User: The target is a DUF4332 domain-containing protein from Candidatus Woesearchaeota.

Target sequence: MNILKINTLAEAEKAMKEIGVSTEGIEQMKKKAIHKVIKLKGLDIRAANILKQQILSIGGDLACSKKASMLKGNKTDAILMGTLKQYEQLIPKLEKQPYGLQKIKEKLKSILI

Starting minibinder: GSEEDEEEVREFERNLEEYVEYLRKSGMSFREILRFARRLFVEFRDYLPSSSSSSVREEVRRFFRRLVRRLRRLQ

Backbone model:
């Protein structure tokens, strides 16, 4: 077995083509090969906890301060962790969520390009 | 000490009740609210020092049971 260094969708697509994955299969899977760690600054603690719930449900995660996990204070920085496929799945879960999550949704869309 | 633990418990309980009510009014489903509350309850229970009194730990458990019952009545 060999560890691949795949950092872009083009690199994922190339690797999958070389082993004979179908065009449809590549489109469904290539976003699963790209993991992004996203720092979010100054998140409302309620937004952070909603976001953590939603990303956990699809296999990603969110790190926030211990105080935010205890619902103390008003704001936290956060580290969102997931694949581009998971972020694609996260976006519709944020459609009607409060506390500035609409702005985070829009930023996630831009990362997916 | 024990008095600090009791104050931490009261603060957590107030904050969780406010947060749960907010989530309910914003239209989050009962099942999702329950999963949130259970996760935060477990994290807070594990946050309490092992030296915390059994009465403090039992109060946290009673609070969670009351919260779940209230959520069921409101769904």

Advisor: All structures and binding effects described here are computational predictions, not laboratory measurements.

User: Should the binder mutations R39I and E43L go into affinity maturation?

Advisor: No; together they are predicted to undermine binding. On the binder's second helix, R39 rests against target K52, while E43 only grazes target S69 and M70. With both charges replaced by hydrophobic side chains, the mutant cannot be placed reliably on the target, so there are no new contacts to explain the loss.

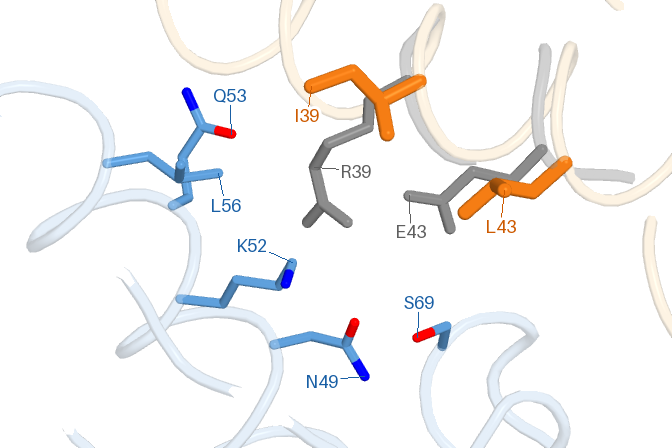
R39I and E43L near target K52, Q53 and S69, with old side chains gray, new ones orange and target residues blue. These views use one predicted model apiece and draw its polar contacts as dashes; some don't hold up in repeat predictions, and the text doesn't count them.

User: Would you keep or drop a mutant with L16K and Y22W?

Advisor: Drop it; predicted binding suffers. On the binder's first helix, L16 touches target L71, and Y22 lies against target P98 and Y99. A charge beside leucine or a bulkier ring might fit poorly, but the mutant's placement is too uncertain to tell.

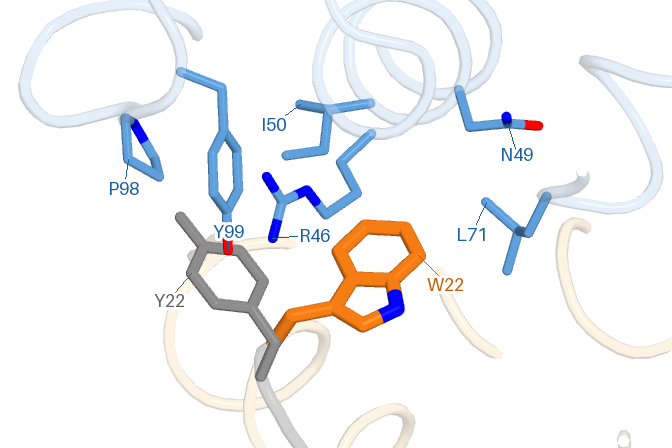
Y22W with target R46, P98 and Y99.

User: Is binding better after F36V, or not?

Advisor: Far better, by prediction, and this mutant becomes the current lead. On the second helix, F36 touches target N49 and Q53; valine keeps the Q53 contact. Binder M28, R35 and L40 now reach target I50, Q53 and N49, respectively, although binder Y22 leaves target P98. The large ring may have been holding its neighbours away from the target helix.

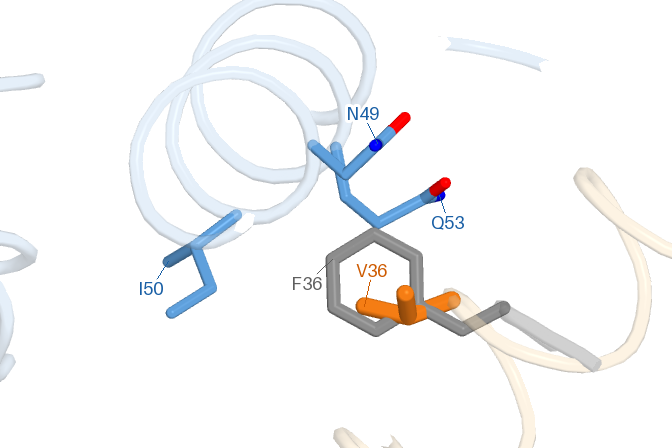
F36V with target N49, I50 and Q53.

User: Relative to the current lead, does adding R39Y and E43L make a tighter or looser binder?

Advisor: Much looser, in the prediction. In the lead, binder R39 lies against target K52 and hydrogen-bonds to target Q53 and the N49 backbone, while binder E43 hydrogen-bonds to target S69. No dependable bound structure emerges for the mutant, so disruption of this polar network is only a plausible cause.

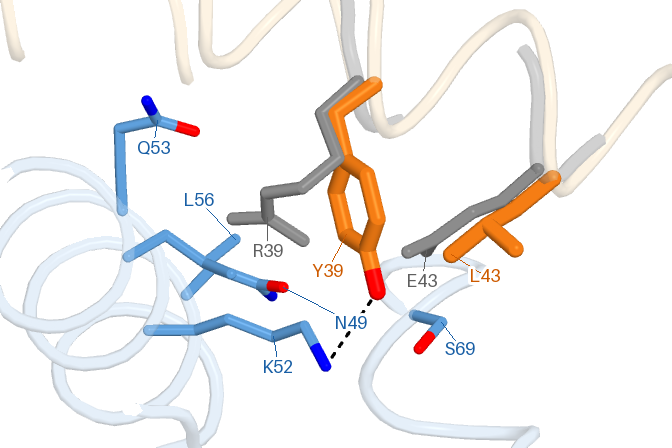
R39Y and E43L with target N49, K52, Q53 and S69.

User: How does the mutant with N15Q and R35L stack up against the current lead?

Advisor: Behind it on predicted binding. On the first helix, N15 touches target L71 and hydrogen-bonds to its backbone. Glutamine keeps the contact but loses the bond, perhaps because it is too long. Binder L35 meets target Q53 as arginine does. Among other shifts, binder E11 loses its salt bridge to target K72. Neither mutation can be blamed alone.

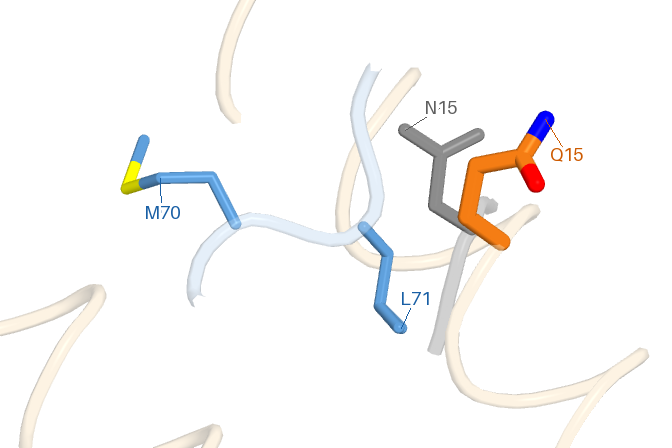
N15Q with target M70 and L71.

User: If I introduce Y19F and Y22E, what happens to binding?

Advisor: It is predicted to increase, and both join F36V in the current lead. Without its hydroxyl, binder residue 19 loses a hydrogen bond to the target R46 backbone, but the ring adds target I50 and Y99 to its contacts with R46, N49 and L71. Binder Y22 leans on target R46 and Y99, whereas E22 forms a salt bridge with R46 and a hydrogen bond with Y99. Broader packing, charge pairing or both could account for the gain.

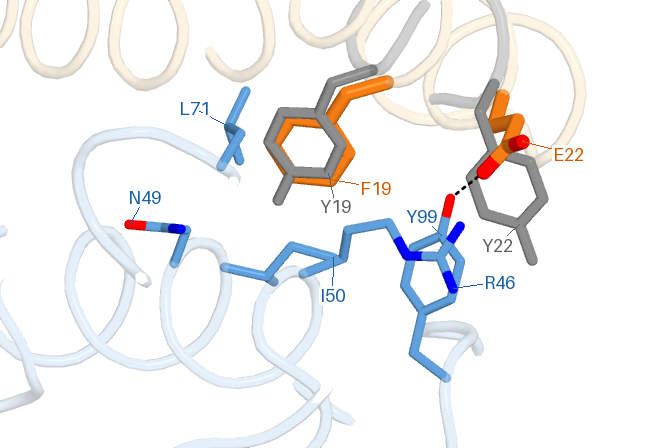
Y19F and Y22E with target R46, I50, L71 and Y99.

User: Do S26R and R39Q belong in affinity maturation?

Advisor: No; they are expected to weaken binding. Binder residue 26 touches target P98 either way. Q39, however, only brushes target K52 and L56, giving up arginine's hydrogen bonds to N49 and Q53. A new salt bridge from binder E43 to target K52 apparently does not compensate.

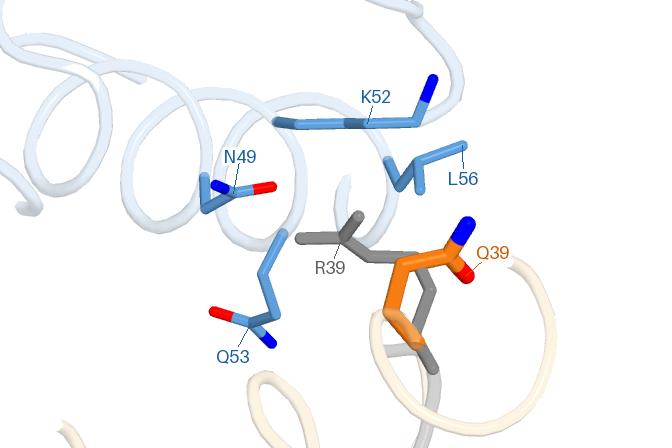
R39Q with target N49, K52, Q53 and L56.

User: And N15L with S26R: keep or drop?

Advisor: Drop it; modelled binding falls. Binder L15 still touches target L71, but its side chain cannot hydrogen-bond to that backbone. R26 retains the contact with target P98. The missing bond echoes N15Q, though S26R could also contribute.

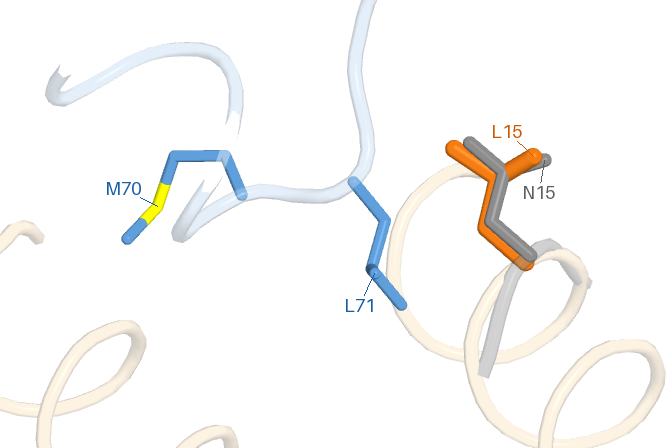
N15L with target M70 and L71.

User: Does E8L improve binding, or not?

Advisor: No, it is predicted to be worse. Early in the binder's first helix, E8 forms a salt bridge with target K72, which leucine hardly reaches. As this mutation comes alone, it suggests that the charge pair matters.

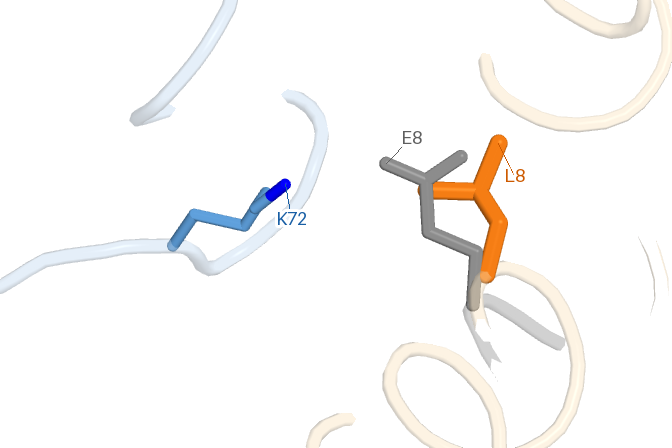
E8L with target K72.

User: Is a mutant with L23S and R35A tighter or looser than the current lead?

Advisor: Much tighter, by prediction, so both are carried forward. Binder L23 touches target I50, whereas S23 hydrogen-bonds to target Y99 through both backbone and side chain. A35 keeps arginine's contact with target Q53. Binder M28 gains target P98, and binder E32 hydrogen-bonds to target Q97, while a few contacts disappear, including binder L16 with target L71. Smaller side chains may let the binder settle against the target's Q97 to Y99 loop, but each mutation's share is unknown.

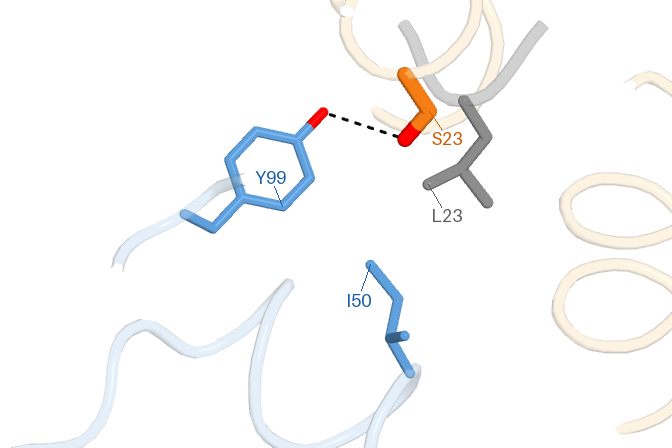
L23S with target I50 and Y99.

User: Where does a mutant with F19I and E22I stand against this lead?

Advisor: Far behind in computed binding. Binder I19 still touches target R46, I50 and L71, but I22 trades the R46 salt bridge and a backbone hydrogen bond to Y99 for packing against target I50, P98 and Y99. The binder shifts, and its E11 loses the salt bridge to target K72. Hydrophobic contact seems a poor substitute for the ring and polar bonds.

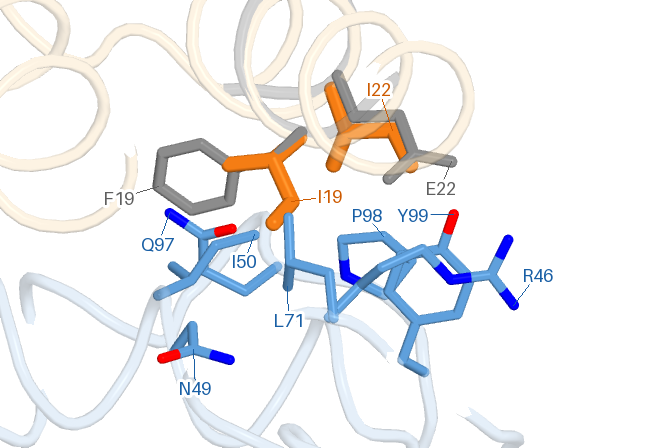
F19I and E22I with target R46, I50, L71 and Y99, the old binder overlaid on the new pose.

User: Suppose I introduce F19L alone. What happens to binding?

Advisor: Predicted binding drops sharply. Binder F19 spans target R46, I50 and L71, while leucine reaches only R46. The salt bridges from binder E11 to target K72 and binder E22 to target R46 also vanish, suggesting that the ring positions much of the first helix.

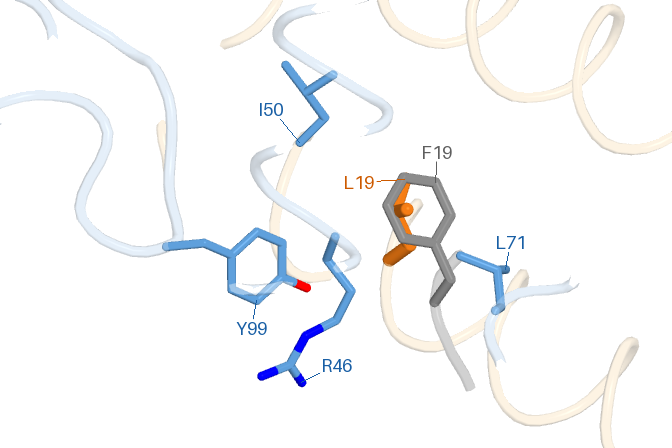
F19L with target R46, I50 and L71.

User: Should E11M and L40F go forward into maturation?

Advisor: No; they lower the expected affinity. Binder M11 makes no lasting target contact, forfeiting the K72 salt bridge. On the second helix, F40 adds target M70 to leucine's contacts with N49, S69 and L71. Yet binder F19 leaves target I50, and binder E22 loses its bridge to target R46. Lost charge or added bulk could be responsible.

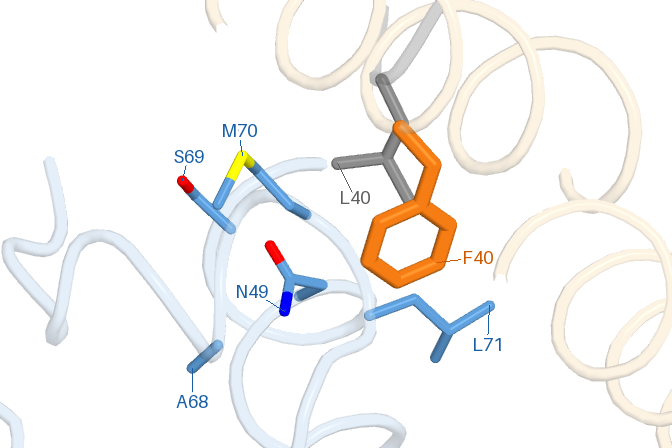
L40F with target N49, S69, M70 and L71.

User: Would you keep or drop F19T?

Advisor: Drop it; predicted binding suffers greatly. Threonine retains target R46 and I50 but loses L71, and binder E11 and E22 again lose their salt bridges. Binder F12 and L16 pick up target L71, and binder E18 pairs with target R46, but these apparently cannot replace the broad aromatic ring.

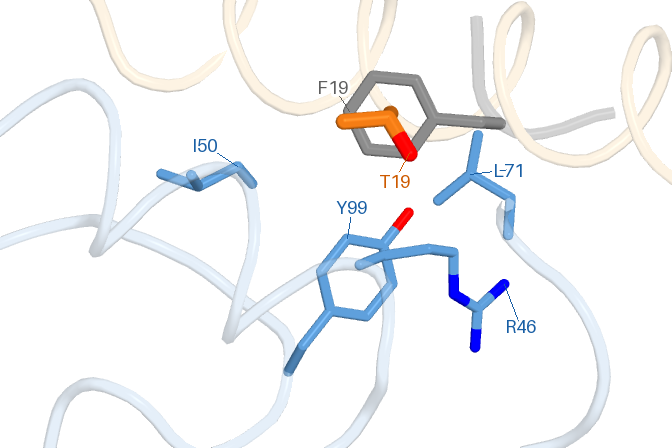
F19T with target R46, I50 and L71.

User: Is binding any better with E11W and Y47V?

Advisor: No, the prediction is worse. Binder W11 lies against target K72 but cannot pair with its charge as glutamate does. On the second helix, Y47 covers target K66 and M70, while valine reaches only K66. Either loss could matter.

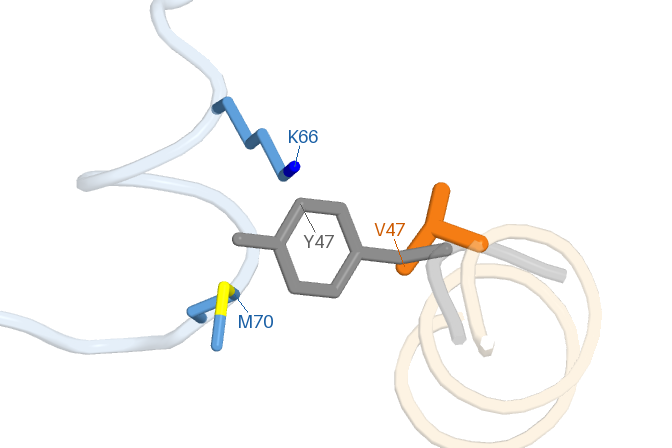
Y47V with target K66 and M70.

User: With R39I and Y47Q, is binding tighter or looser than in the current lead?

Advisor: Looser, as modelled. Binder I39 merely touches target Q53, without arginine's hydrogen bonds or K52 contact. Binder Q47 keeps target K66 and exchanges M70 packing for a hydrogen bond to S69. That bond and a new salt bridge from binder E43 to target K52 seem insufficient to offset the losses.

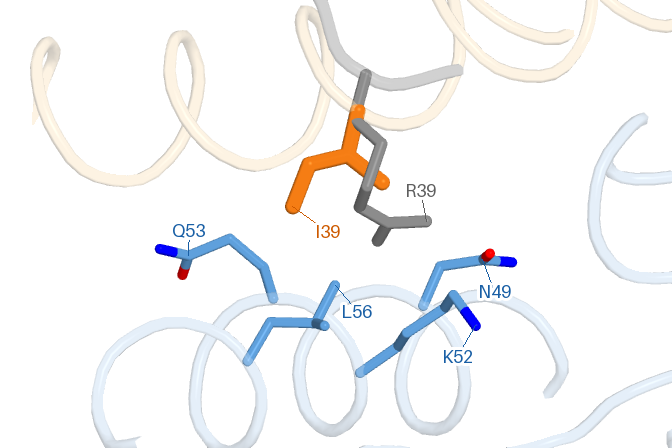
R39I with target N49, K52 and Q53.

User: How does a mutant with A35S and F44K compare with the current lead?

Advisor: It trails in predicted binding. Binder residues 35 and 44 still touch target Q53 and M70, respectively, so the local contacts don't explain it. Farther away, binder E8 loses its salt bridge to target K72, which may contribute.

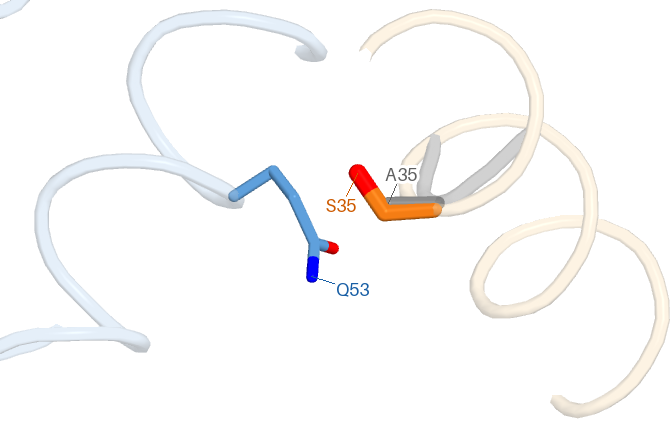
A35S with target Q53.

User: Which design is best overall?

Advisor: The one carrying Y19F, E22 in place of Y22, L23S, R35A and F36V. It has a confidently modelled interface and is predicted to bind far better than the starting design.

Final sequence: GSEEDEEEVREFERNLEEFVEESRKSGMSFREILAVARRLFVEFRDYLPSSSSSSVREEVRRFFRRLVRRLRRLQ

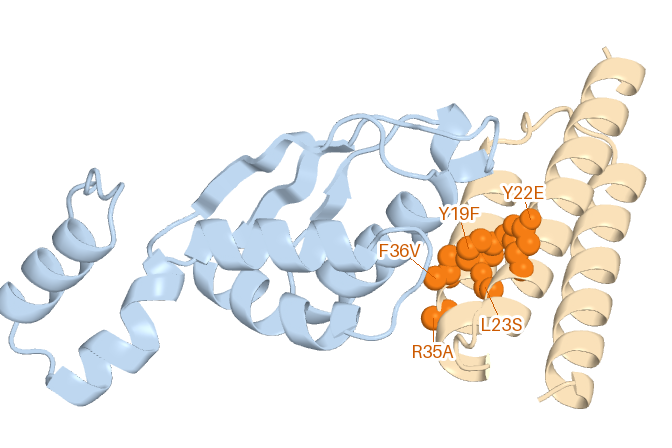
The final complex, with the target pale blue, the binder pale orange and side chains that differ from the start as orange spheres.

User: What does this target want from a binder?

Advisor: On the binder's first helix, the predictions favor an aromatic ring at 19, with phenylalanine spanning target R46, I50 and L71. Around it, they favor acidic residues at 8 and 11 for target K72 and at 22 for target R46. Short hydrogen-bonding side chains complete this face: asparagine at 15 for the target's M70 and L71 backbone, and serine at 23 for target Y99.

On the second helix, they favor small residues at 35 and 36 against target Q53, and arginine at 39 for target N49, K52 and Q53. Leucine at 40 and aromatic rings at 44 and 47 cover the target's K66 to L71 stretch.

The evidence is most direct at binder positions 8, 19 and 36, since the other preferences rest on paired mutations. The predictions argue against shrinking the ring at 19, placing a bulky ring at 36, or trading the salt bridges and the hydrogen bonds of N15 and R39 for hydrophobic contact.